# Mutating a minibinder against a leucine-rich repeat protein

The target is a leucine-rich repeat (LRR) protein from the FCB group.

Target sequence: MRNKLLILSCFLSISFWAQNTYVPDDNFEQALIDLGYDNVLDDYVLTSNITNVTSLQISNKGIQDLTGIESFTSLQQLFYIIMY

Starting binder: DVLAEVLEAFEEFRRAGERVIRRAERLRRDPESYRRAFEVAYGIARRLFREALSPGDGEERREALRRLRRLLRIFTQHMRRNDEALDEVERRLQ

This is the structural model for those sequences.
């Protein structure tokens, strides 16, 4: 019984992260909203919205943390440097 | 060997970051922003490297390392593009 509950809990956690990419930087998430890949600041973006993105232009957005970039599995070009 | 390729990609990234930061310092063109951008990307790459070395089977590890190698190349390309832009600025000042 305990092993089945532990396995189910692990499986449910994997299912959430398979559907959602954690994006803790609000400026990064807002940039994704501005580009049409996300719709609410809740620290997550649907992974299916970003897996096919090949070019990501997020310069001058004040982004301090690129956590979530690892889920952009088709990415070929990234522009993220903070320039004024 | 994919691990060796990842280590080479880390070195290429480090060199590209160092080059653009030093050029920005020379030109007094906001070197701290380039340094911060490098440190942010390097921190992500180091975390992913640590995570890739943890999985239980070798194919899962190799795939994680291939994804990291690709990401490091994207980071390196970005640093090189910025260095090229600063190089153009430097040439126009001469």
């Amino acid at each position: 019984m305990r092993n089945k509950l532990l396995i189910l809990s692990c499986f449910l956690s994997i299912s959430f992260w398979a559907q959602n990419t954690y994006v803790p930087d609000d400026n990064f998430e807002q940039a994704l909203i501005d580009l049409g890949y996300d719709n609410v600041l809740d620290d997550y973006v649907l992974t299916s919205n970003i897996t096919n993105v090949t070019s990501l232009q997020i310069s001058n957005k004040g982004i301090q943390d690129l956590t979530g970039i690892e889920s952009f599995t088709s990415l070929q070009q990234l522009f993220y440097i903070i320039m004024y | 060997d994919v691990l060796a390729e990842v280590l080479e990609a880390f070195e290429e990234f480090r060199r590209a970051g160092e080059r653009v930061i030093r050029r920005a310092e020379r030109l007094r063109r906001d070197p701290e922003s380039y340094r911060r951008a490098f440190e942010v990307a390097y921190g992500i790459a180091r975390r992913l490297f640590r995570e890739a070395l943890s999985p239980g089977d070798g194919e899962e590890r190799r795939e994680a390392l291939r994804r990291l190698r690709r990401l490091l190349r994207i980071f390196t390309q970005h640093m090189r593009r910025n260095d090229e832009a600063l190089d153009e600025v430097e040439r126009r000042l001469q």

All structures and binding outcomes here are model predictions, and experiments might show something different.

## 1. F38L/N82I

In a phrase, the prediction for F38L/N82I is much worse. In the starting binder, Phe38 on helix 2 only grazes target Tyr80, while Asn82 on helix 3 rests against target Ile81. Isoleucine might seem a natural partner there, but the variant has no reliable docked structure to inspect. The starting design remains the baseline.

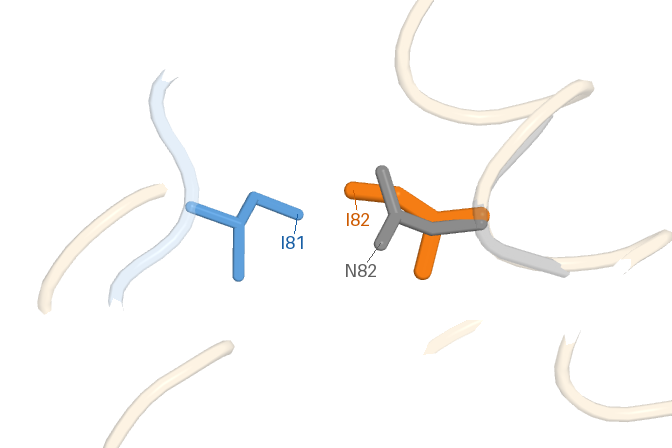
N82I overlaid on the earlier pose near target Ile81, with the old side chain gray, the new one orange and the target blue. In every panel, a dashed line is a polar contact in that particular model; the text goes by what most predictions agree on, which may be fewer bonds.

## 2. S33F/F75I

Under S33F/F75I, predicted affinity falls sharply. Binder Ser33 has no consistent partner in the baseline, whereas Phe75 on helix 3 lies against target Leu78. The variant cannot be placed with confidence. A shorter, branched isoleucine may fail to replace the ring, though the new bulk at position 33 could also be responsible.

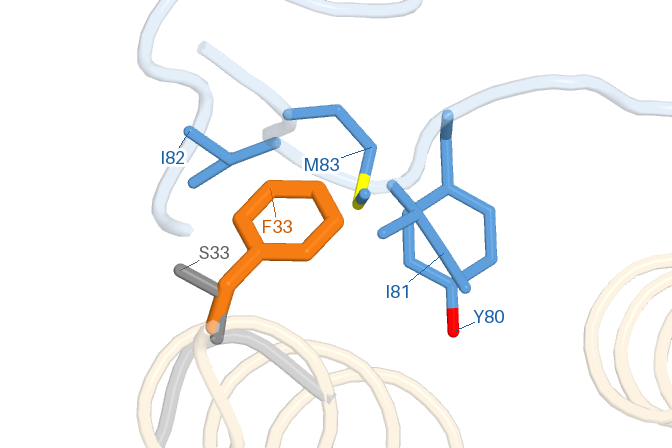
S33F overlaid on the earlier pose, beside target Tyr80 through Met83.

## 3. Y34H/V40S

Y34H/V40S renders the binder more potent in the model. On helix 2, Tyr34 lies against target Ile81 and Met83; histidine instead meets Ile82 and hydrogen-bonds to Tyr84. Binder Val40 touches target Gln64 and Leu66, while serine hydrogen-bonds to the Leu66 backbone.

Other contacts shift too: binder Ala37 loses its backbone hydrogen bond to target Tyr80, and binder Phe75 picks up target Ile69. The new polar pairings plausibly help, but I cannot separate their contributions. Both mutations enter the baseline.

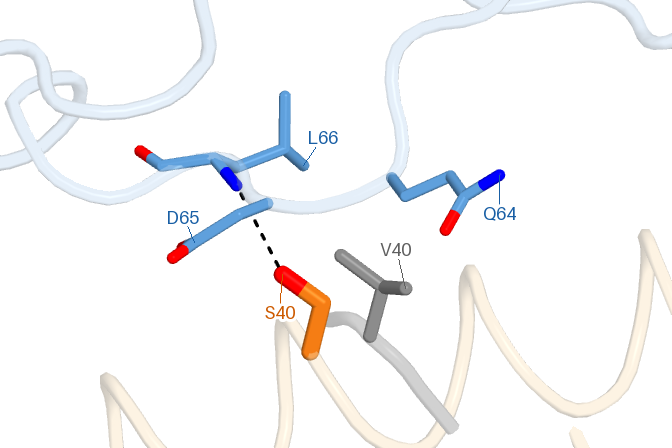
V40S with target Gln64, Asp65 and Leu66.

## 4. R47K/F75S

I would sum up the prediction for R47K/F75S as far worse. Binder Arg47 forms a salt bridge with target Glu70, and binder Phe75 sits against target Ile69. No convincing complex emerges after mutation. Lysine preserves the charge, whereas serine discards a whole hydrophobic ring, so I suspect F75S more.

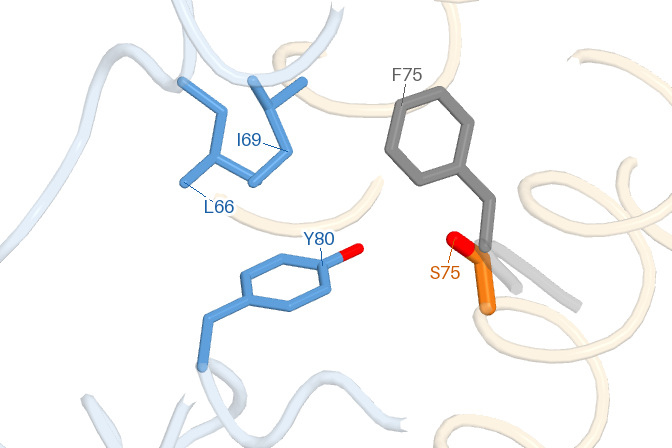
F75S with target Leu66, Ile69 and Tyr80.

## 5. R36Y/I74Y

With R36Y/I74Y, computed affinity drops steeply. In the baseline, Arg36 on helix 2 leans on target Gln64, and Ile74 on helix 3 nestles among target Leu75, Gln76 and Leu78. Tyrosine may be too large for that spot, or a poor substitute for flexible arginine, but the variant's placement is too uncertain to tell.

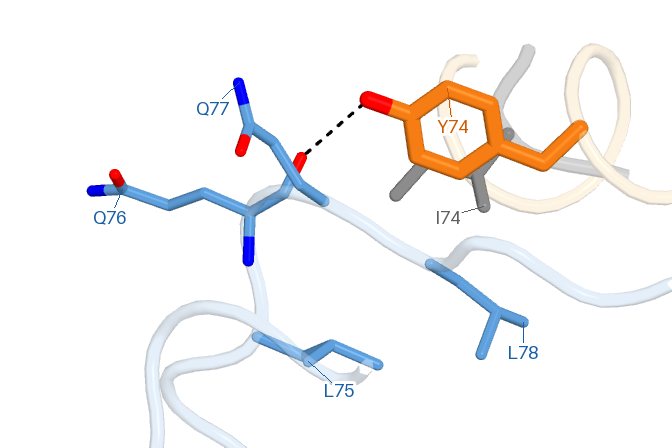
I74Y with target Leu75 through Leu78.

## 6. R29A/R70N

R29A/R70N leaves the binder's predicted potency about the same. Binder position 29, in a loop, touches target Tyr84 as either arginine or alanine. Arg70 on helix 3 only skims target Thr73 and Leu75, and asparagine finds no lasting partner. Binder Val89 also gains contact with target Tyr84. Neither arginine seems essential, but the baseline is unchanged.

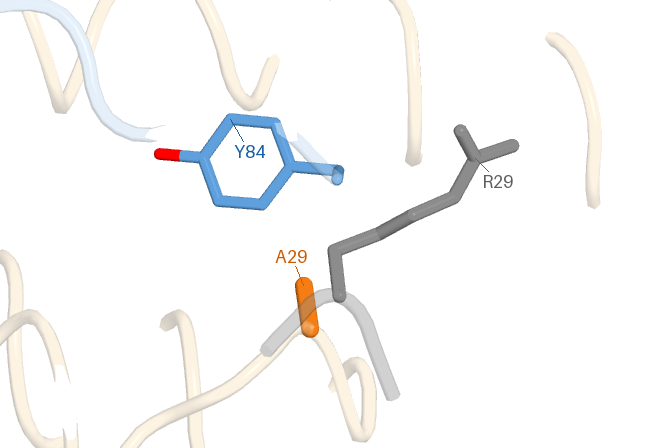
R29A beside target Tyr84.

## 7. D30Q/N82H

In a word, the prediction for D30Q/N82H is worse. In the binder's loop, Asp30 touches target Tyr84, while glutamine meets Ile82 and Met83 and hydrogen-bonds to the latter's backbone. Binder Asn82 in this baseline hydrogen-bonds to the backbone of target Tyr80 and Ile82. Histidine packs more broadly but keeps only the Tyr80 bond.

An amide that both donates and accepts may suit this backbone better, although the loop mutation could share the blame. Neither is kept.

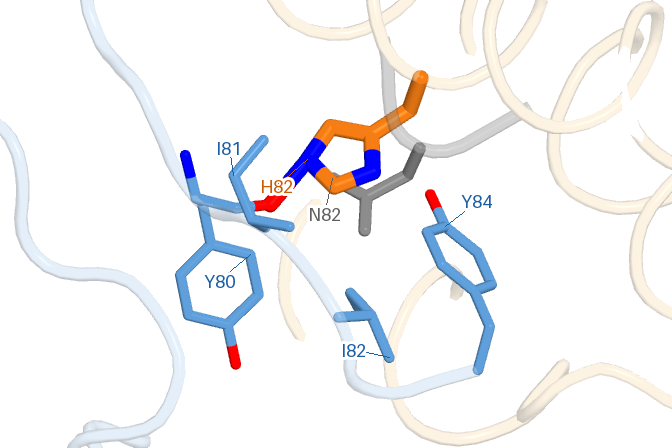
N82H with target Tyr80, Ile81, Ile82 and Tyr84.

## 8. D30V/I44R

Under D30V/I44R, modelled affinity moves a long way down. Beforehand, binder Asp30 touches target Tyr84, and Ile44 on helix 2 covers target Leu66 and Thr67. Afterwards there is no dependable binding mode. Forcing a charge against leucine is a likely cost, though D30V is not tested alone.

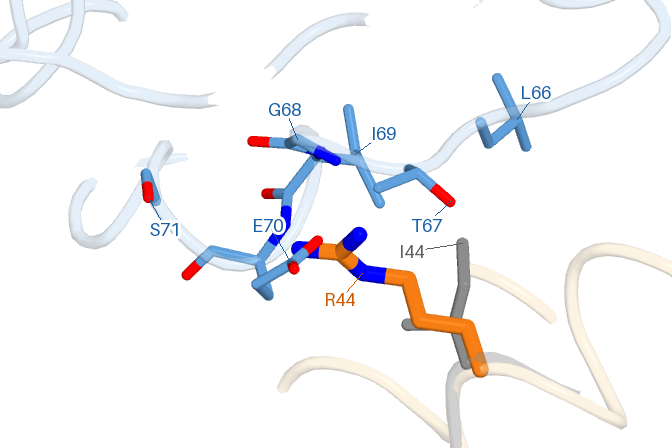
I44R overlaid on the earlier pose, with target Leu66 through Ser71.

## 9. S33R/H78V

S33R/H78V makes the binder much more potent, as predicted by the model. On helix 2, Arg33 retains serine's contact with target Ile82 and adds a hydrogen bond to the Met83 backbone. On helix 3, Val78 sits against target Leu78 and Tyr80, just as histidine does.

My reading is that arginine has the reach to satisfy a backbone carbonyl, while valine suits a greasy surface better than a polar ring. Either could dominate, and both are carried forward.

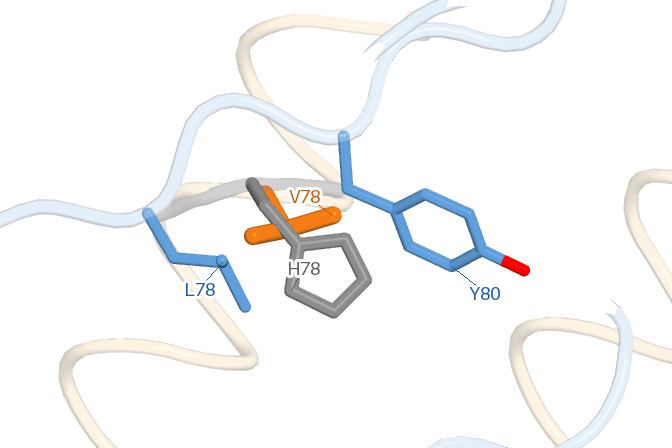
H78V with target Leu78 and Tyr80.

## 10. E59G/Q77N

The word for the computed effect of E59G/Q77N is neutral. Both sites are on binder helix 3. Position 59 has no regular target partner before or after, and shortening Gln77 removes only a glancing touch on target Gln76 and Gln77. Both appear peripheral, and the baseline stands.

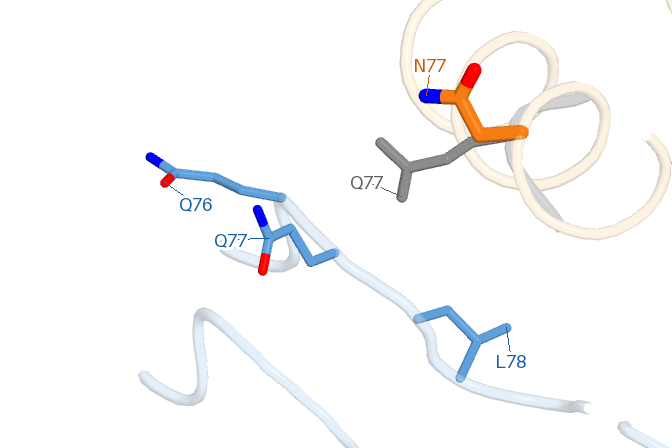
Binder Q77N with target Gln76, Gln77 and Leu78.

## 11. S40R/L48D

With S40R/L48D, expected affinity plunges. Binder Arg40 loses serine's hydrogen bond to the target Leu66 backbone and merely brushes Gln64 and Asp65. Further along helix 2, Leu48 rests against target Glu70, so aspartate brings like charges together. A lost bond and charge repulsion could each hurt, and new contacts with target Ile82 do not rescue the variant.

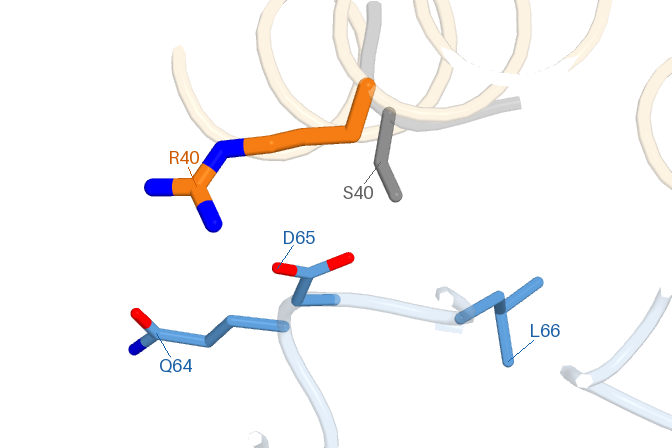
S40R with target Gln64, Asp65 and Leu66.

## 12. I74V/L86M

I74V/L86M is predicted to make the binder neither appreciably more nor less potent. Binder Val74 keeps isoleucine's contacts with target Leu75, Gln76 and Leu78, suggesting that a slightly smaller aliphatic group suffices. Position 86, also on helix 3, makes no persistent contact either way. Neither mutation is adopted.

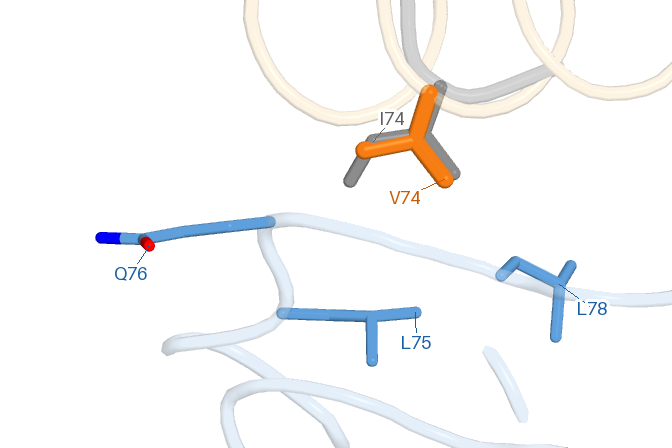
I74V with target Leu75, Gln76 and Leu78.

## 13. S40W/I44Q

In short, the prediction for S40W/I44Q is much worse. Binder Trp40 spreads over target Asp65, Leu66 and Thr67 and hydrogen-bonds to Asp65, but gives up the Leu66 backbone bond. Where binder Ile44 covers target Leu66, Thr67 and Glu70, glutamine scarcely reaches Thr67.

Binder Ala37 and Leu48 also lose their packing against target Tyr80 and Glu70, respectively. I infer that helix 2 seats poorly despite the tryptophan's broad footprint.

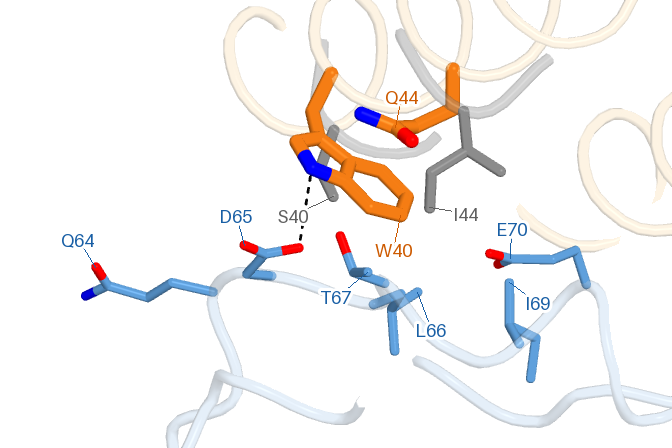
S40W/I44Q with target Gln64 through Thr67, Ile69 and Glu70.

## 14. S40T/Q77S

Under S40T/Q77S, predicted affinity declines. Binder Thr40 touches target Asp65 and hydrogen-bonds to the backbone of Gln64 instead of Leu66. Binder Ser77 loses glutamine's marginal contacts, while new ones appear elsewhere, including a hydrogen bond from binder Arg36 to target Gln64. Since position 77 tolerates a similar loss in variant 10, threonine's extra methyl is my main suspect.

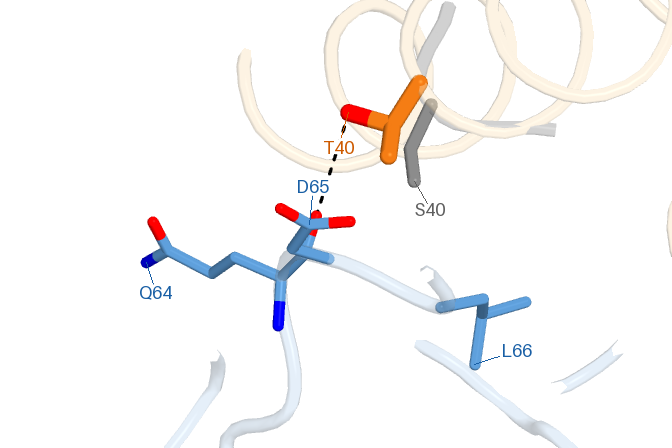
S40T with target Gln64, Asp65 and Leu66.

## 15. A37P/R81E

A37P/R81E renders the modelled binder more potent. Pro37 on helix 2 sits against target Tyr80, as alanine does. On helix 3, Arg81 hydrogen-bonds to the target Leu78 backbone and lies along Phe79, whereas glutamate only grazes Leu78 and Ile81. Binder Leu71 also loses contact with target Glu70.

These contacts do not explain the gain, and proline is usually costly within a helix. A subtle change in helix shape or charge balance is possible. The pair joins the baseline.

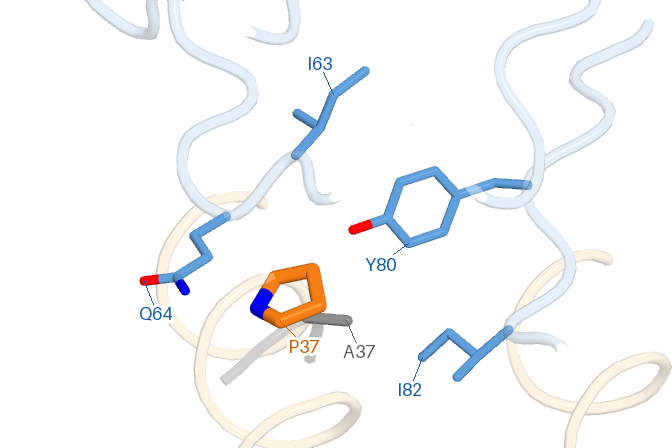
A37P with target Ile63, Gln64, Tyr80 and Ile82.

## 16. R36Q/F75Y

My summary of the prediction for R36Q/F75Y is far worse. Binder Gln36 preserves arginine's packing and hydrogen bond with target Gln64, and binder Tyr75 still meets target Ile69, so the contacts offer no clear cause. A hydroxyl may be expensive in hydrophobic surroundings, or the arginine's charge may matter.

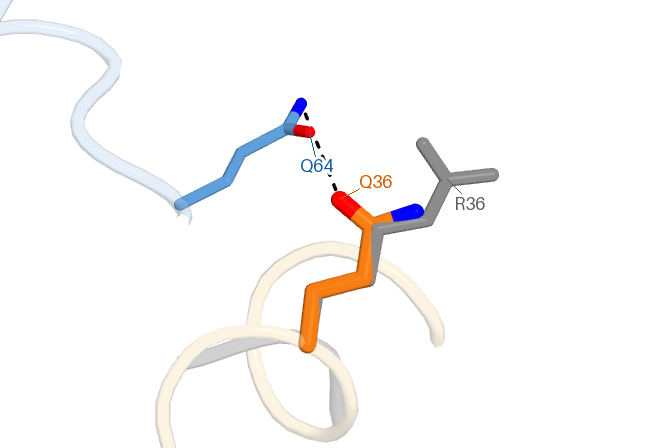
R36Q beside target Gln64.

## 17. S40L/A41I

With S40L/A41I, computed affinity falls substantially. Binder Ser40 in this baseline hydrogen-bonds to target Asp65 and the Leu66 backbone, while leucine offers only nonpolar contact with Leu66. Binder position 41 exchanges a faint touch on target Leu66 for one on Ile69.

Binder Arg36 and Ile44 also lose packing with target Gln64 and Leu66, respectively, suggesting that the added bulk disturbs the fit of helix 2. The baseline is retained.

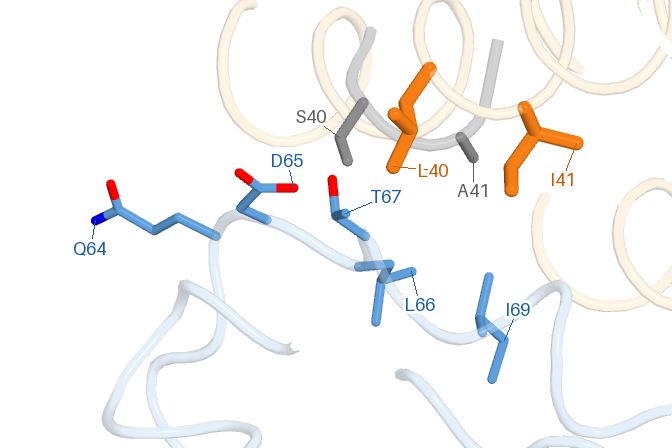
S40L/A41I with target Gln64 through Thr67 and Ile69.

## What this target wants

The best design is variant 15, carrying Y34H/V40S, S33R/H78V and A37P/R81E. It is predicted to bind far better than the start, with a confidently modelled interface.

Final binder: DVLAEVLEAFEEFRRAGERVIRRAERLRRDPERHRRPFESAYGIARRLFREALSPGDGEERREALRRLRRLLRIFTQVMRENDEALDEVERRLQ

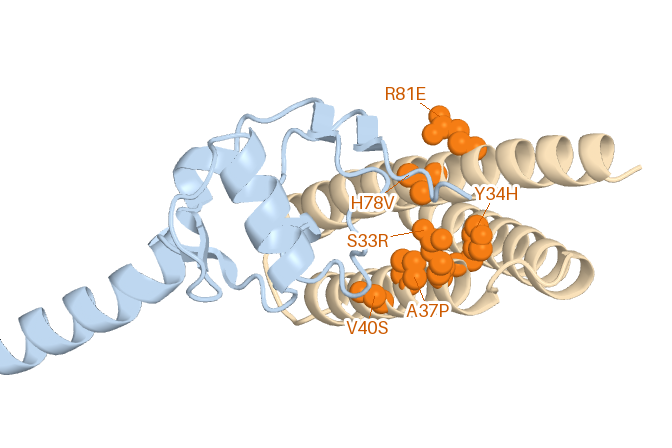
The final complex, with the target pale blue, the binder pale orange and side chains that differ from the start as orange spheres.

The predictions favor hydrophobic packing from binder helices 2 and 3, supported by hydrogen bonds to the target's loop backbone. Because the mutations come in pairs, preferences at single positions remain inferences.

On helix 2, they favor a small hydrogen-bonding Ser40 beside target Asp65 and Leu66, and a nonpolar Ile44 over Leu66. Binder Arg47 and Leu48 meet target Glu70 with a positive charge and a neutral surface, while binder Arg36 engages target Gln64. Toward the target's C-terminus, long Arg33 and polar His34 on the binder hydrogen-bond to the Met83 backbone and Tyr84, and binder Pro37 sits compactly against target Tyr80.

On helix 3, they favor isoleucine or valine at 74, phenylalanine at 75 and valine at 78, facing target Ile69, Leu75, Leu78 and Tyr80. Binder Asn82 supplies an amide for the backbone of target Tyr80 and Ile82.

Binder positions 29, 59, 70 and 86 tolerate the substitutions tried. The predictions argue against anything larger than serine at 40, polar or charged residues at 44, an acid at 48, a bulky ring at 74, and replacing the binder's Arg36, Phe75 or Asn82.